The binder covers a mostly helical patch of a regulator of polyketide synthase expression from Mycobacteriaceae, where exposed tyrosines lie among arginines and glutamates.

Target sequence: MLGKAYGPDRLHDLVHPGIVGLIEQRRDDLLRTLETYLANGGDVRRTSEELFLHRSTLYYRLEKLTEAVGGDLSDGETRFELMLSLRLARLAGLYHPDSTDV

Starting antibody Fv: VH: QVQLVESGGGVVQPGRSLRLSCAASGFTFSDHFMHWVRQAPGKGLEWVAVITSKGLVKYYTDSVKGRFTISRDNSKNTLYLQMNTLRAEDTAVYYCARDLFTEDSEYDIAMDVWGKGTTVTVSS VL: DIQMTQSPSSLSASVGDRVTITCRASQSIIKYLNWYQQKPGKAPKLLIYAASNLQSGVPSRFSGSGSGTDFTLTISSLQPEDFATYYCQQDYGEDLTFGGGTKVEIK

Modelled complex:
Amino acid sequence: MLGKAYGPDRLHDLVHPGIVGLIEQRRDDLLRTLETYLANGGDVRRTSEELFLHRSTLYYRLEKLTEAVGGDLSDGETRFELMLSLRLARLAGLYHPDSTDV
Amino acid sequence: QVQLVESGGGVVQPGRSLRLSCAASGFTFSDHFMHWVRQAPGKGLEWVAVITSKGLVKYYTDSVKGRFTISRDNSKNTLYLQMNTLRAEDTAVYYCARDLFTEDSEYDIAMDVWGKGTTVTVSS
Amino acid sequence: DIQMTQSPSSLSASVGDRVTITCRASQSIIKYLNWYQQKPGKAPKLLIYAASNLQSGVPSRFSGSGSGTDFTLTISSLQPEDFATYYCQQDYGEDLTFGGGTKVEIK
């Protein structure tokens, strides 16, 4: 029963359940969208520009993210927990955006 | 065949509330983003709000934030606008509008089907 | 918020004329611009989306062009049913602002 001290087993203890679900479903597109949205403080214009998305596509993705998270993406405590979860997942190698930056 | 019918307009005093409804028919309502757009007497068009297909993401023009709430009931094919703390400058014809694009589209927001509007008059 | 300036505010034209209406955005909106037609007492009707795409059922005499900050709606040969008010509308920002409108009247 001796596994590694970190990795997937620690993910569910430290990371928002919605983020865990998106990682398990391999929804890197939504995870990247969420991270960019949060990094821009909820600015949809900047977010759509950075992701090269039409704004209607961004709204659709934000709706999917709201479903996955089960909460309001504009709520400050929710935003903090989600950003922390995304950072932990990246550092642990559990989330890898495939897209080119631009 | 595709149709949007607004209702709930009327004359109200400033500070009061009013709820508009928009009944949709002839298309799959739950596939579309929906909008409210208003037009003051003798003036141009002003976008008011948008709501996504499942009703979870909403955006508003600045002048109505905190006072108006857009919502939808997909089981009743109905869009709503709850208007609180009404002001004289909210006097307008209010249009319900369907977004042209669905999740399969890559194009931006455009309003392809419009109702005939319902009139809201805010006067003392 | 992104301001949309239409010009002219009104114009007079005859059937058969080529009509050009312009719309300028206060900042670049790339190609995220729509055009609408509204007749008195009627709801608006979508003509053009994403600057240059003709909506289904709209006559080919209507065309849109431009990108960035400057956009144009052109009616190549004005018809009697085209006397109306035309609005541009940006969908780049969160606030989906309309231009002030251009009224096309019979000369």

All structures and all verdicts on binding are computed, not measured. Binder residues carry HC (heavy chain) or LC (light chain), unprefixed residues are the target's, and numbering is sequential along each chain. Each step modifies the reference, the best design so far, and is compared with it.

Initially, CDR-H2 hydrogen-bonds to Glu63, HC Phe33 lies against Ser56, Tyr59 and Tyr60, and CDR-H3 and CDR-L3 meet near Arg55.

The first variant, HC Leu56Tyr with LC Asp91Glu, LC Glu94Tyr and LC Leu96Ile, is predicted to bind far less strongly. In the reference, HC Leu56 rests on Glu63, Thr66 and Glu67, and LC Asp91 has a backbone hydrogen bond with Arg55. The variant cannot be placed reliably, so its contacts offer no explanation.

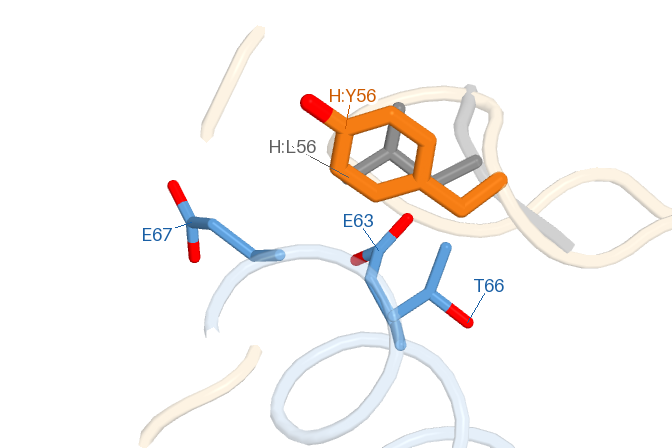
HC Leu56Tyr near Glu63, Thr66 and Glu67, with the old side chain gray, the new one orange and target residues blue. Each close-up shows one of several predicted models, with close polar atoms joined by dashes; the discussion ignores those that don't recur across predictions.

Per the model, binding after HC Glu106Gly, HC Asp108Glu, LC Tyr32Ser and LC Glu94Lys moves downward. The two CDR-H3 positions lose their hydrogen bonds to His54 and Arg55. A new backbone bond between LC Lys94 and Arg55 apparently does not compensate.

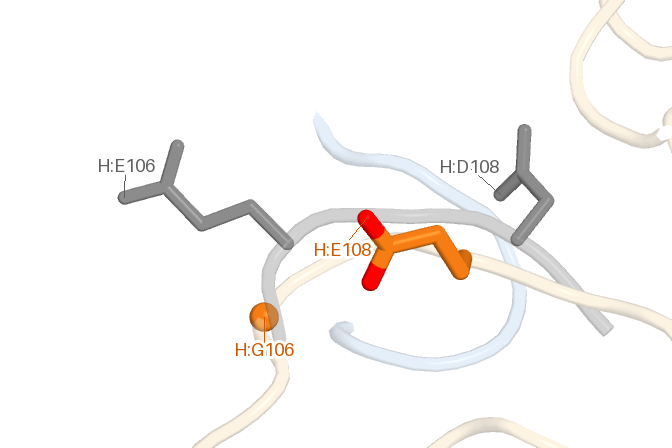
HC Asp108Glu and HC Glu106Gly, with the old binder laid onto the new pose.

Together, HC Gly55Ser, HC Tyr59Phe and HC Asp108Trp sharply decrease predicted affinity. No trustworthy pose emerges. HC Gly55 normally bonds to Glu63 through its backbone, and that turn may need glycine's flexibility, though the bulky tryptophan could also be responsible.

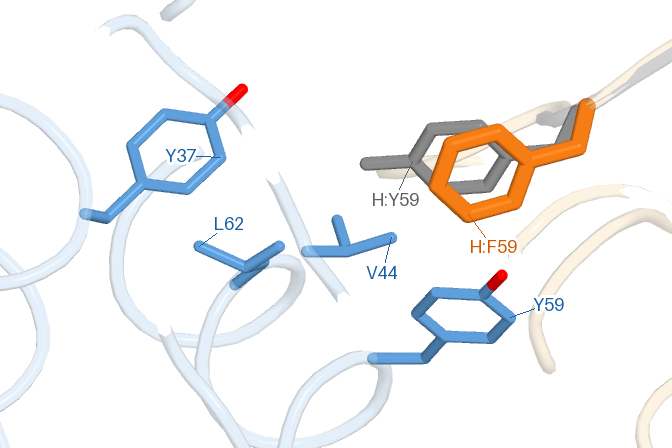
HC Tyr59Phe laid onto the earlier pose, beside target Tyr37, Val44, Tyr59 and Leu62.

Combining HC Val50Leu, HC Leu56Tyr, HC Tyr59Leu and LC Asp91Phe weakens modelled binding. HC Tyr56 keeps the old leucine's contacts, but the smaller HC Leu59 no longer reaches Val44, and LC Phe91 loses the bond to Arg55. Either loss could contribute.

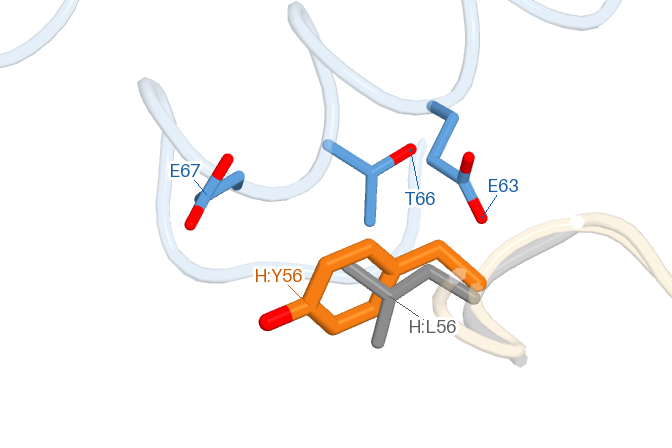
HC Leu56Tyr beside Glu63, Thr66 and Glu67.

The set HC Val50Asn, HC Asp108Tyr, HC Ile109Met and LC Leu96Ser is computed to disfavor binding. HC Tyr108 gives up the aspartate's bond to the Arg55 backbone, and HC Met109 leans on Arg55 instead of Tyr59. HC Glu103 also loses its hydrogen bond to Tyr60, suggesting a poorer fit around the target's tyrosines.

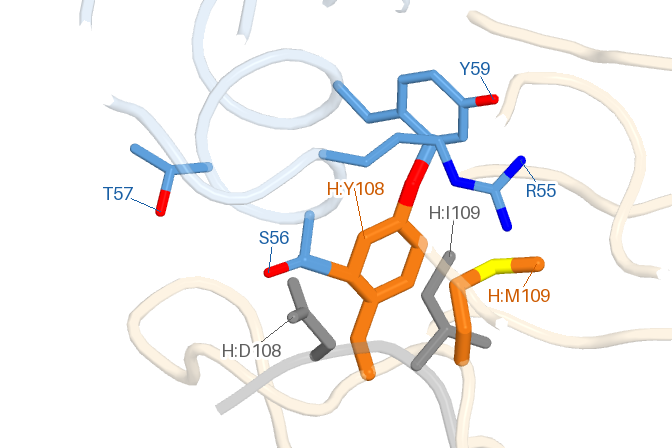
HC Asp108Tyr and HC Ile109Met near Arg55, Ser56, Thr57 and Tyr59, with the old binder laid onto the new pose.

With HC Phe33Leu, HC Gly55Tyr, HC Glu103Gln and LC Tyr92Ser, predicted binding gets much worse. The new pose is too uncertain to read. Losing aromatic rings is a plausible cause, since HC Phe33 covers the target's tyrosines, and LC Tyr92 lies along Arg45 while hydrogen-bonding to Glu49.

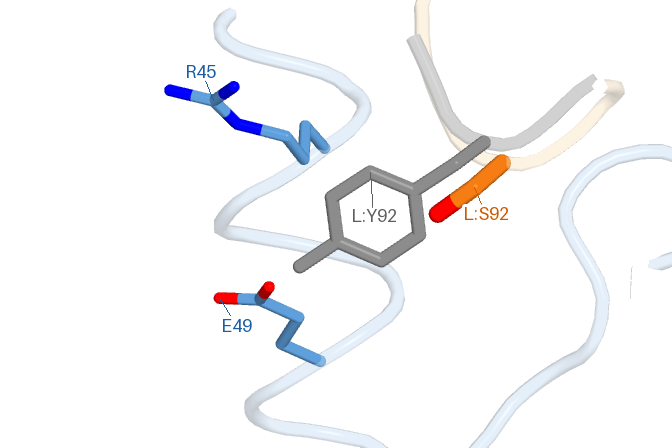
LC Tyr92Ser laid onto the earlier pose, beside Arg45 and Glu49.

The HC Gly55Pro, HC Leu56Phe and LC Asp95Tyr variant is expected to bind far less strongly. Both HC positions make backbone bonds to Glu63 in the reference, while LC Asp95 has no lasting contact. Proline lacks an amide hydrogen and could disrupt that bonding, but there is no dependable pose to check.

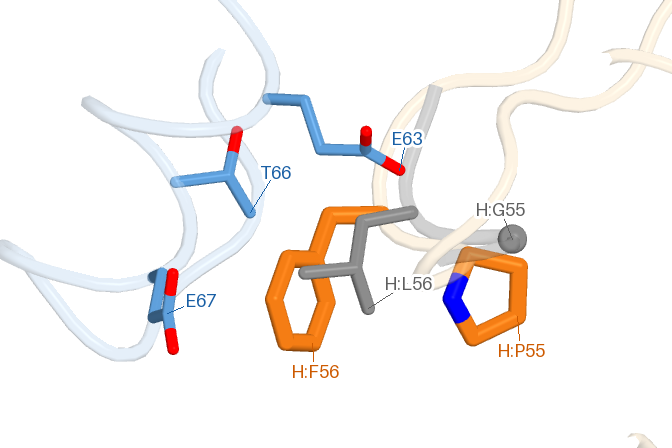
HC Leu56Phe and HC Gly55Pro near Glu63, Thr66 and Glu67.

After HC Ser53Leu and LC Gly93Asp, modelled binding moves upward. Where the serine only grazed Glu63, HC Leu53 bonds to it through the backbone and sets a nonpolar side chain against Tyr60. LC Asp93 keeps the backbone bond to Arg55 and brings negative charge near the target's arginines. Either could help, and both enter the new reference.

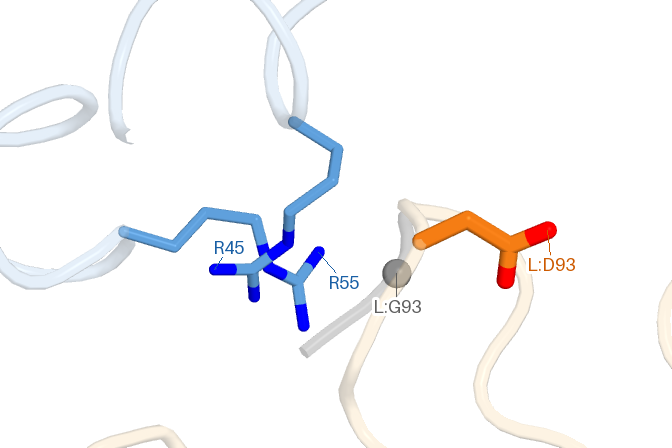
LC Gly93Asp near Arg45 and Arg55.

Introducing HC Val50Phe, HC Leu56His and LC Leu96Trp greatly decreases computed affinity. HC Phe50 and LC Trp96 both reach Tyr59, and HC His56 adds a hydrogen bond to Glu67. However, HC Phe33 comes off Tyr60, and HC Thr52 stops packing against Tyr59 and Glu63. The large rings may wedge established contacts apart.

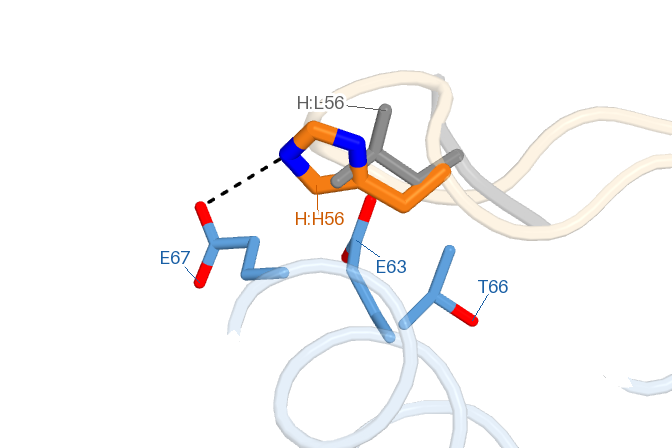
HC Leu56His beside Glu63, Thr66 and Glu67.

Pairing HC Val50Thr with HC Glu106Leu severely weakens predicted binding. HC Thr50 loses a glancing contact with Tyr59, and HC Leu106 makes its backbone bond to Thr57 instead of His54. These modest shifts do not explain so large a drop.

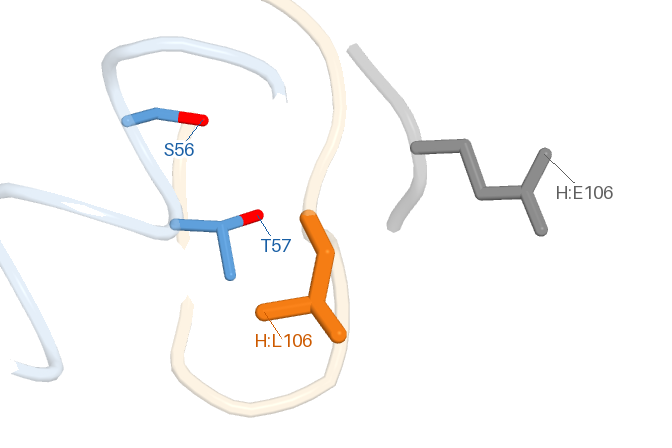
HC Glu106Leu near Ser56 and Thr57, with the old binder laid onto the new pose.

Within CDR-H3, HC Glu106Asp and HC Tyr107Ser have a roughly neutral influence on modelled binding. The backbone bond from HC position 106 to His54 disappears, so it seems dispensable, and HC Ser107 only brushes the target, as the tyrosine did. The reference stays.

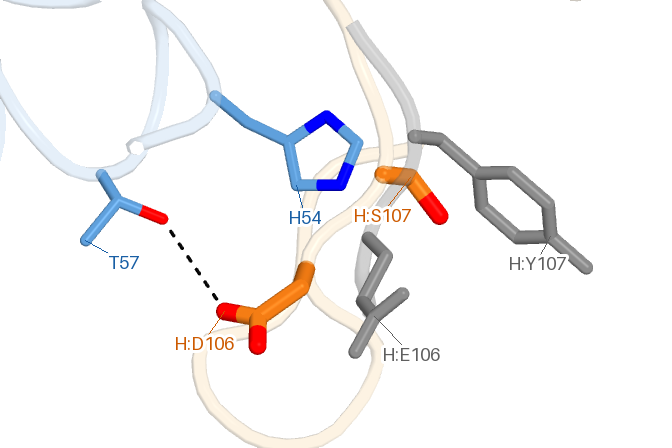
HC Tyr107Ser and HC Glu106Asp near His54 and Thr57.

When it comes to HC Glu106Gln, HC Asp108Glu and HC Ile109Leu, predicted binding gets better. The isoleucine met only Tyr59, whereas HC Leu109 also fits against His54, Arg55 and Ser56, perhaps because it branches farther from the backbone. The other swapped residues make little or no contact, and LC Asp93 gains a salt bridge to Arg45. All three swaps carry forward.

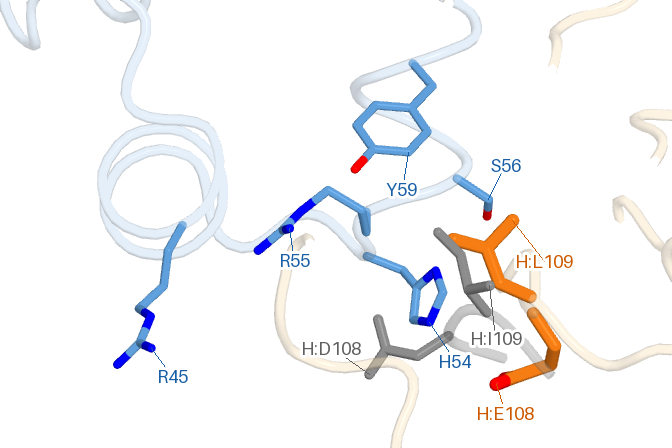
HC Ile109Leu and HC Asp108Glu with Arg45, His54, Arg55, Ser56 and Tyr59.

The HC Tyr59Phe and LC Asn53Ser variant is predicted to bind about as strongly as the reference. HC Phe59 still covers target Val44 and Tyr59, suggesting that the ring matters more than the hydroxyl. LC position 53 stays out of contact, and neither swap is kept.

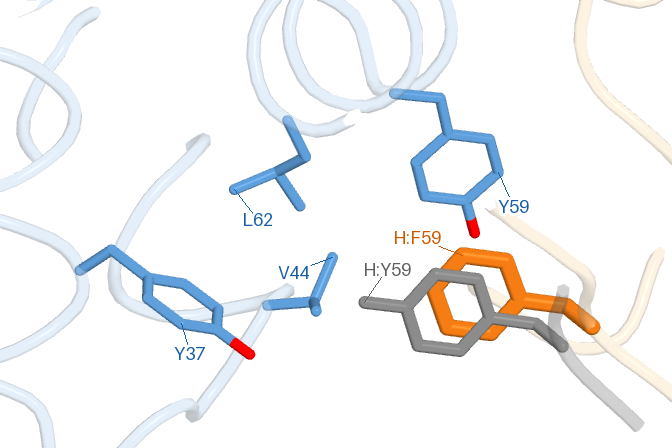
HC Tyr59Phe among target Tyr37, Val44, Tyr59 and Leu62.

Per the model, HC Val50Ile, HC Tyr107Glu, HC Leu109Phe and LC Gln27Tyr move binding upward. LC Tyr27 trades a hydrogen bond to Arg45 for packing against it and a bond to Glu49. HC Ile50 stays on Tyr59, while HC Glu107 has no lasting contact. HC Phe109 retains only His54 and Ser56, but HC Val57 picks up Tyr59 and LC Leu96 picks up Arg55. The gain belongs to the whole step, which becomes the reference.

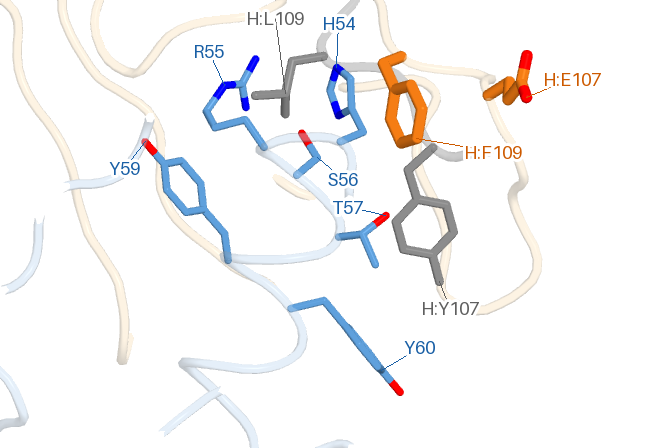
HC Leu109Phe and HC Tyr107Glu with His54, Arg55, Ser56, Thr57, Tyr59 and Tyr60.

The HC Thr52Ser, HC Leu53Gly and LC Asp91Met swaps decrease expected affinity steeply. No pose is convincing. The HC swaps remove carbon atoms from residues that packed against Tyr59, Tyr60 and Glu63, and methionine may disturb the backbone bonds LC Asp91 has with His54 and Arg55.

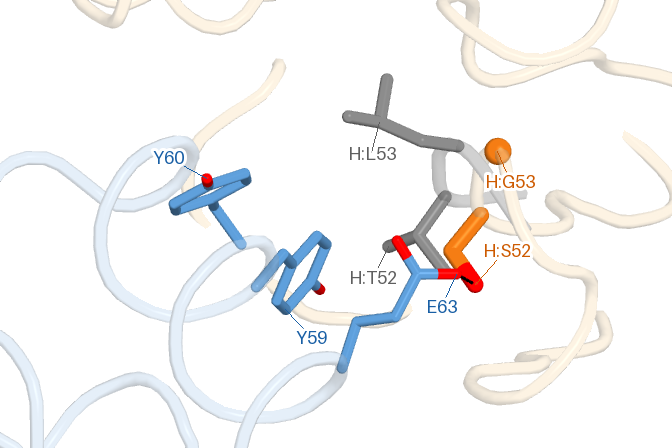
HC Thr52Ser and HC Leu53Gly near Tyr59, Tyr60 and Glu63.

HC Tyr59Phe with LC Tyr32Trp and LC Asp93Gly leaves computed binding essentially unchanged. Both aromatic replacements keep their partners, including His54 for LC Trp32. LC Gly93 loses the Arg45 salt bridge but retains the backbone bond to Arg55, so the charge appears optional here. The reference stands.

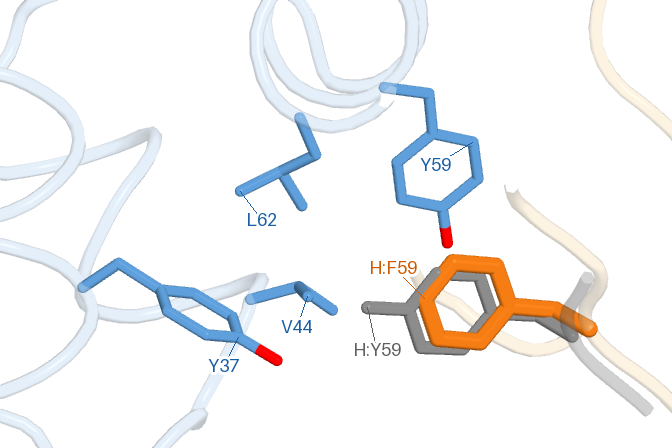
HC Tyr59Phe beside target Tyr37, Val44, Tyr59 and Leu62.

The combination of HC Ile50Leu, HC Phe101His and LC Tyr92Leu is predicted to disfavor binding. Both HC positions keep their packing, and HC His101 adds a backbone bond to Tyr60. LC Leu92, however, loses the tyrosine's hold on Arg45 and Glu49, a plausible cost, and some CDR-H2 packing also slips. These swaps are dropped.

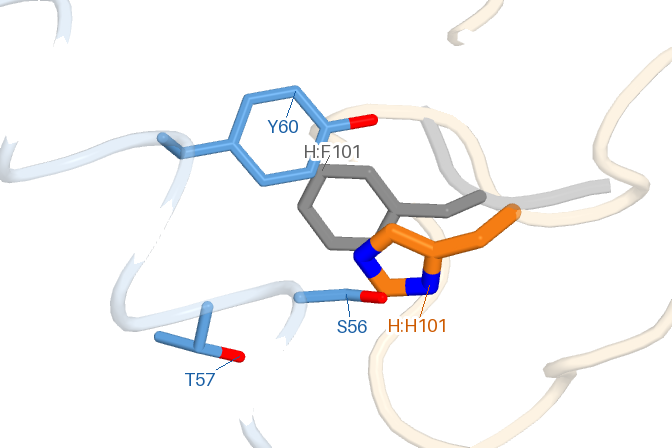
HC Phe101His near Ser56, Thr57 and Tyr60.

The best design overall carries HC Val50Ile, HC Ser53Leu, HC Glu106Gln, HC Tyr107Glu, HC Asp108Glu, HC Ile109Phe, LC Gln27Tyr and LC Gly93Asp. It is predicted to bind far better than the start, and its interface is modelled with confidence.

Final sequence: VH: QVQLVESGGGVVQPGRSLRLSCAASGFTFSDHFMHWVRQAPGKGLEWVAIITLKGLVKYYTDSVKGRFTISRDNSKNTLYLQMNTLRAEDTAVYYCARDLFTEDSQEEFAMDVWGKGTTVTVSS VL: DIQMTQSPSSLSASVGDRVTITCRASYSIIKYLNWYQQKPGKAPKLLIYAASNLQSGVPSRFSGSGSGTDFTLTISSLQPEDFATYYCQQDYDEDLTFGGGTKVEIK

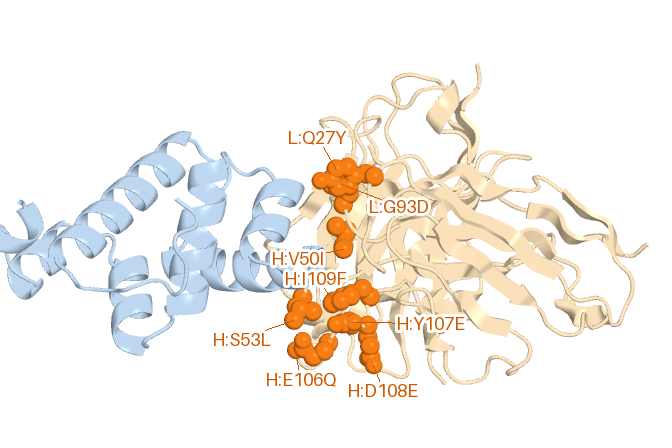
The final complex, with the target pale blue, the binder pale orange and side chains that differ from the start as orange spheres.

The predictions favor a CDR-H2 that surrounds Glu63 with hydrogen bonds from HC Thr52 and the backbone of HC residues 53 to 56, while HC Lys54 pairs with Glu67. Over target Tyr59 and Tyr60, they favor rings at HC positions 33, 59 and 101 and aliphatic side chains at HC positions 50, 53 and 57. Leucine or phenylalanine at HC position 109 suits His54 and Ser56. LC Asp91 supplies backbone bonds to His54 and Arg55, and tyrosines at LC positions 27 and 92 offer rings to Arg45 and hydrogen bonds to Glu49.

Because swaps always come in groups, the cautions are inferences. The predictions argue against replacing HC Gly55, HC Leu56, LC Asp91 or LC Tyr92, trimming HC Thr52 and HC Leu53, or straying from valine or isoleucine at HC position 50. They also discourage extra bulk around target Tyr59 that gains new contacts by displacing established ones.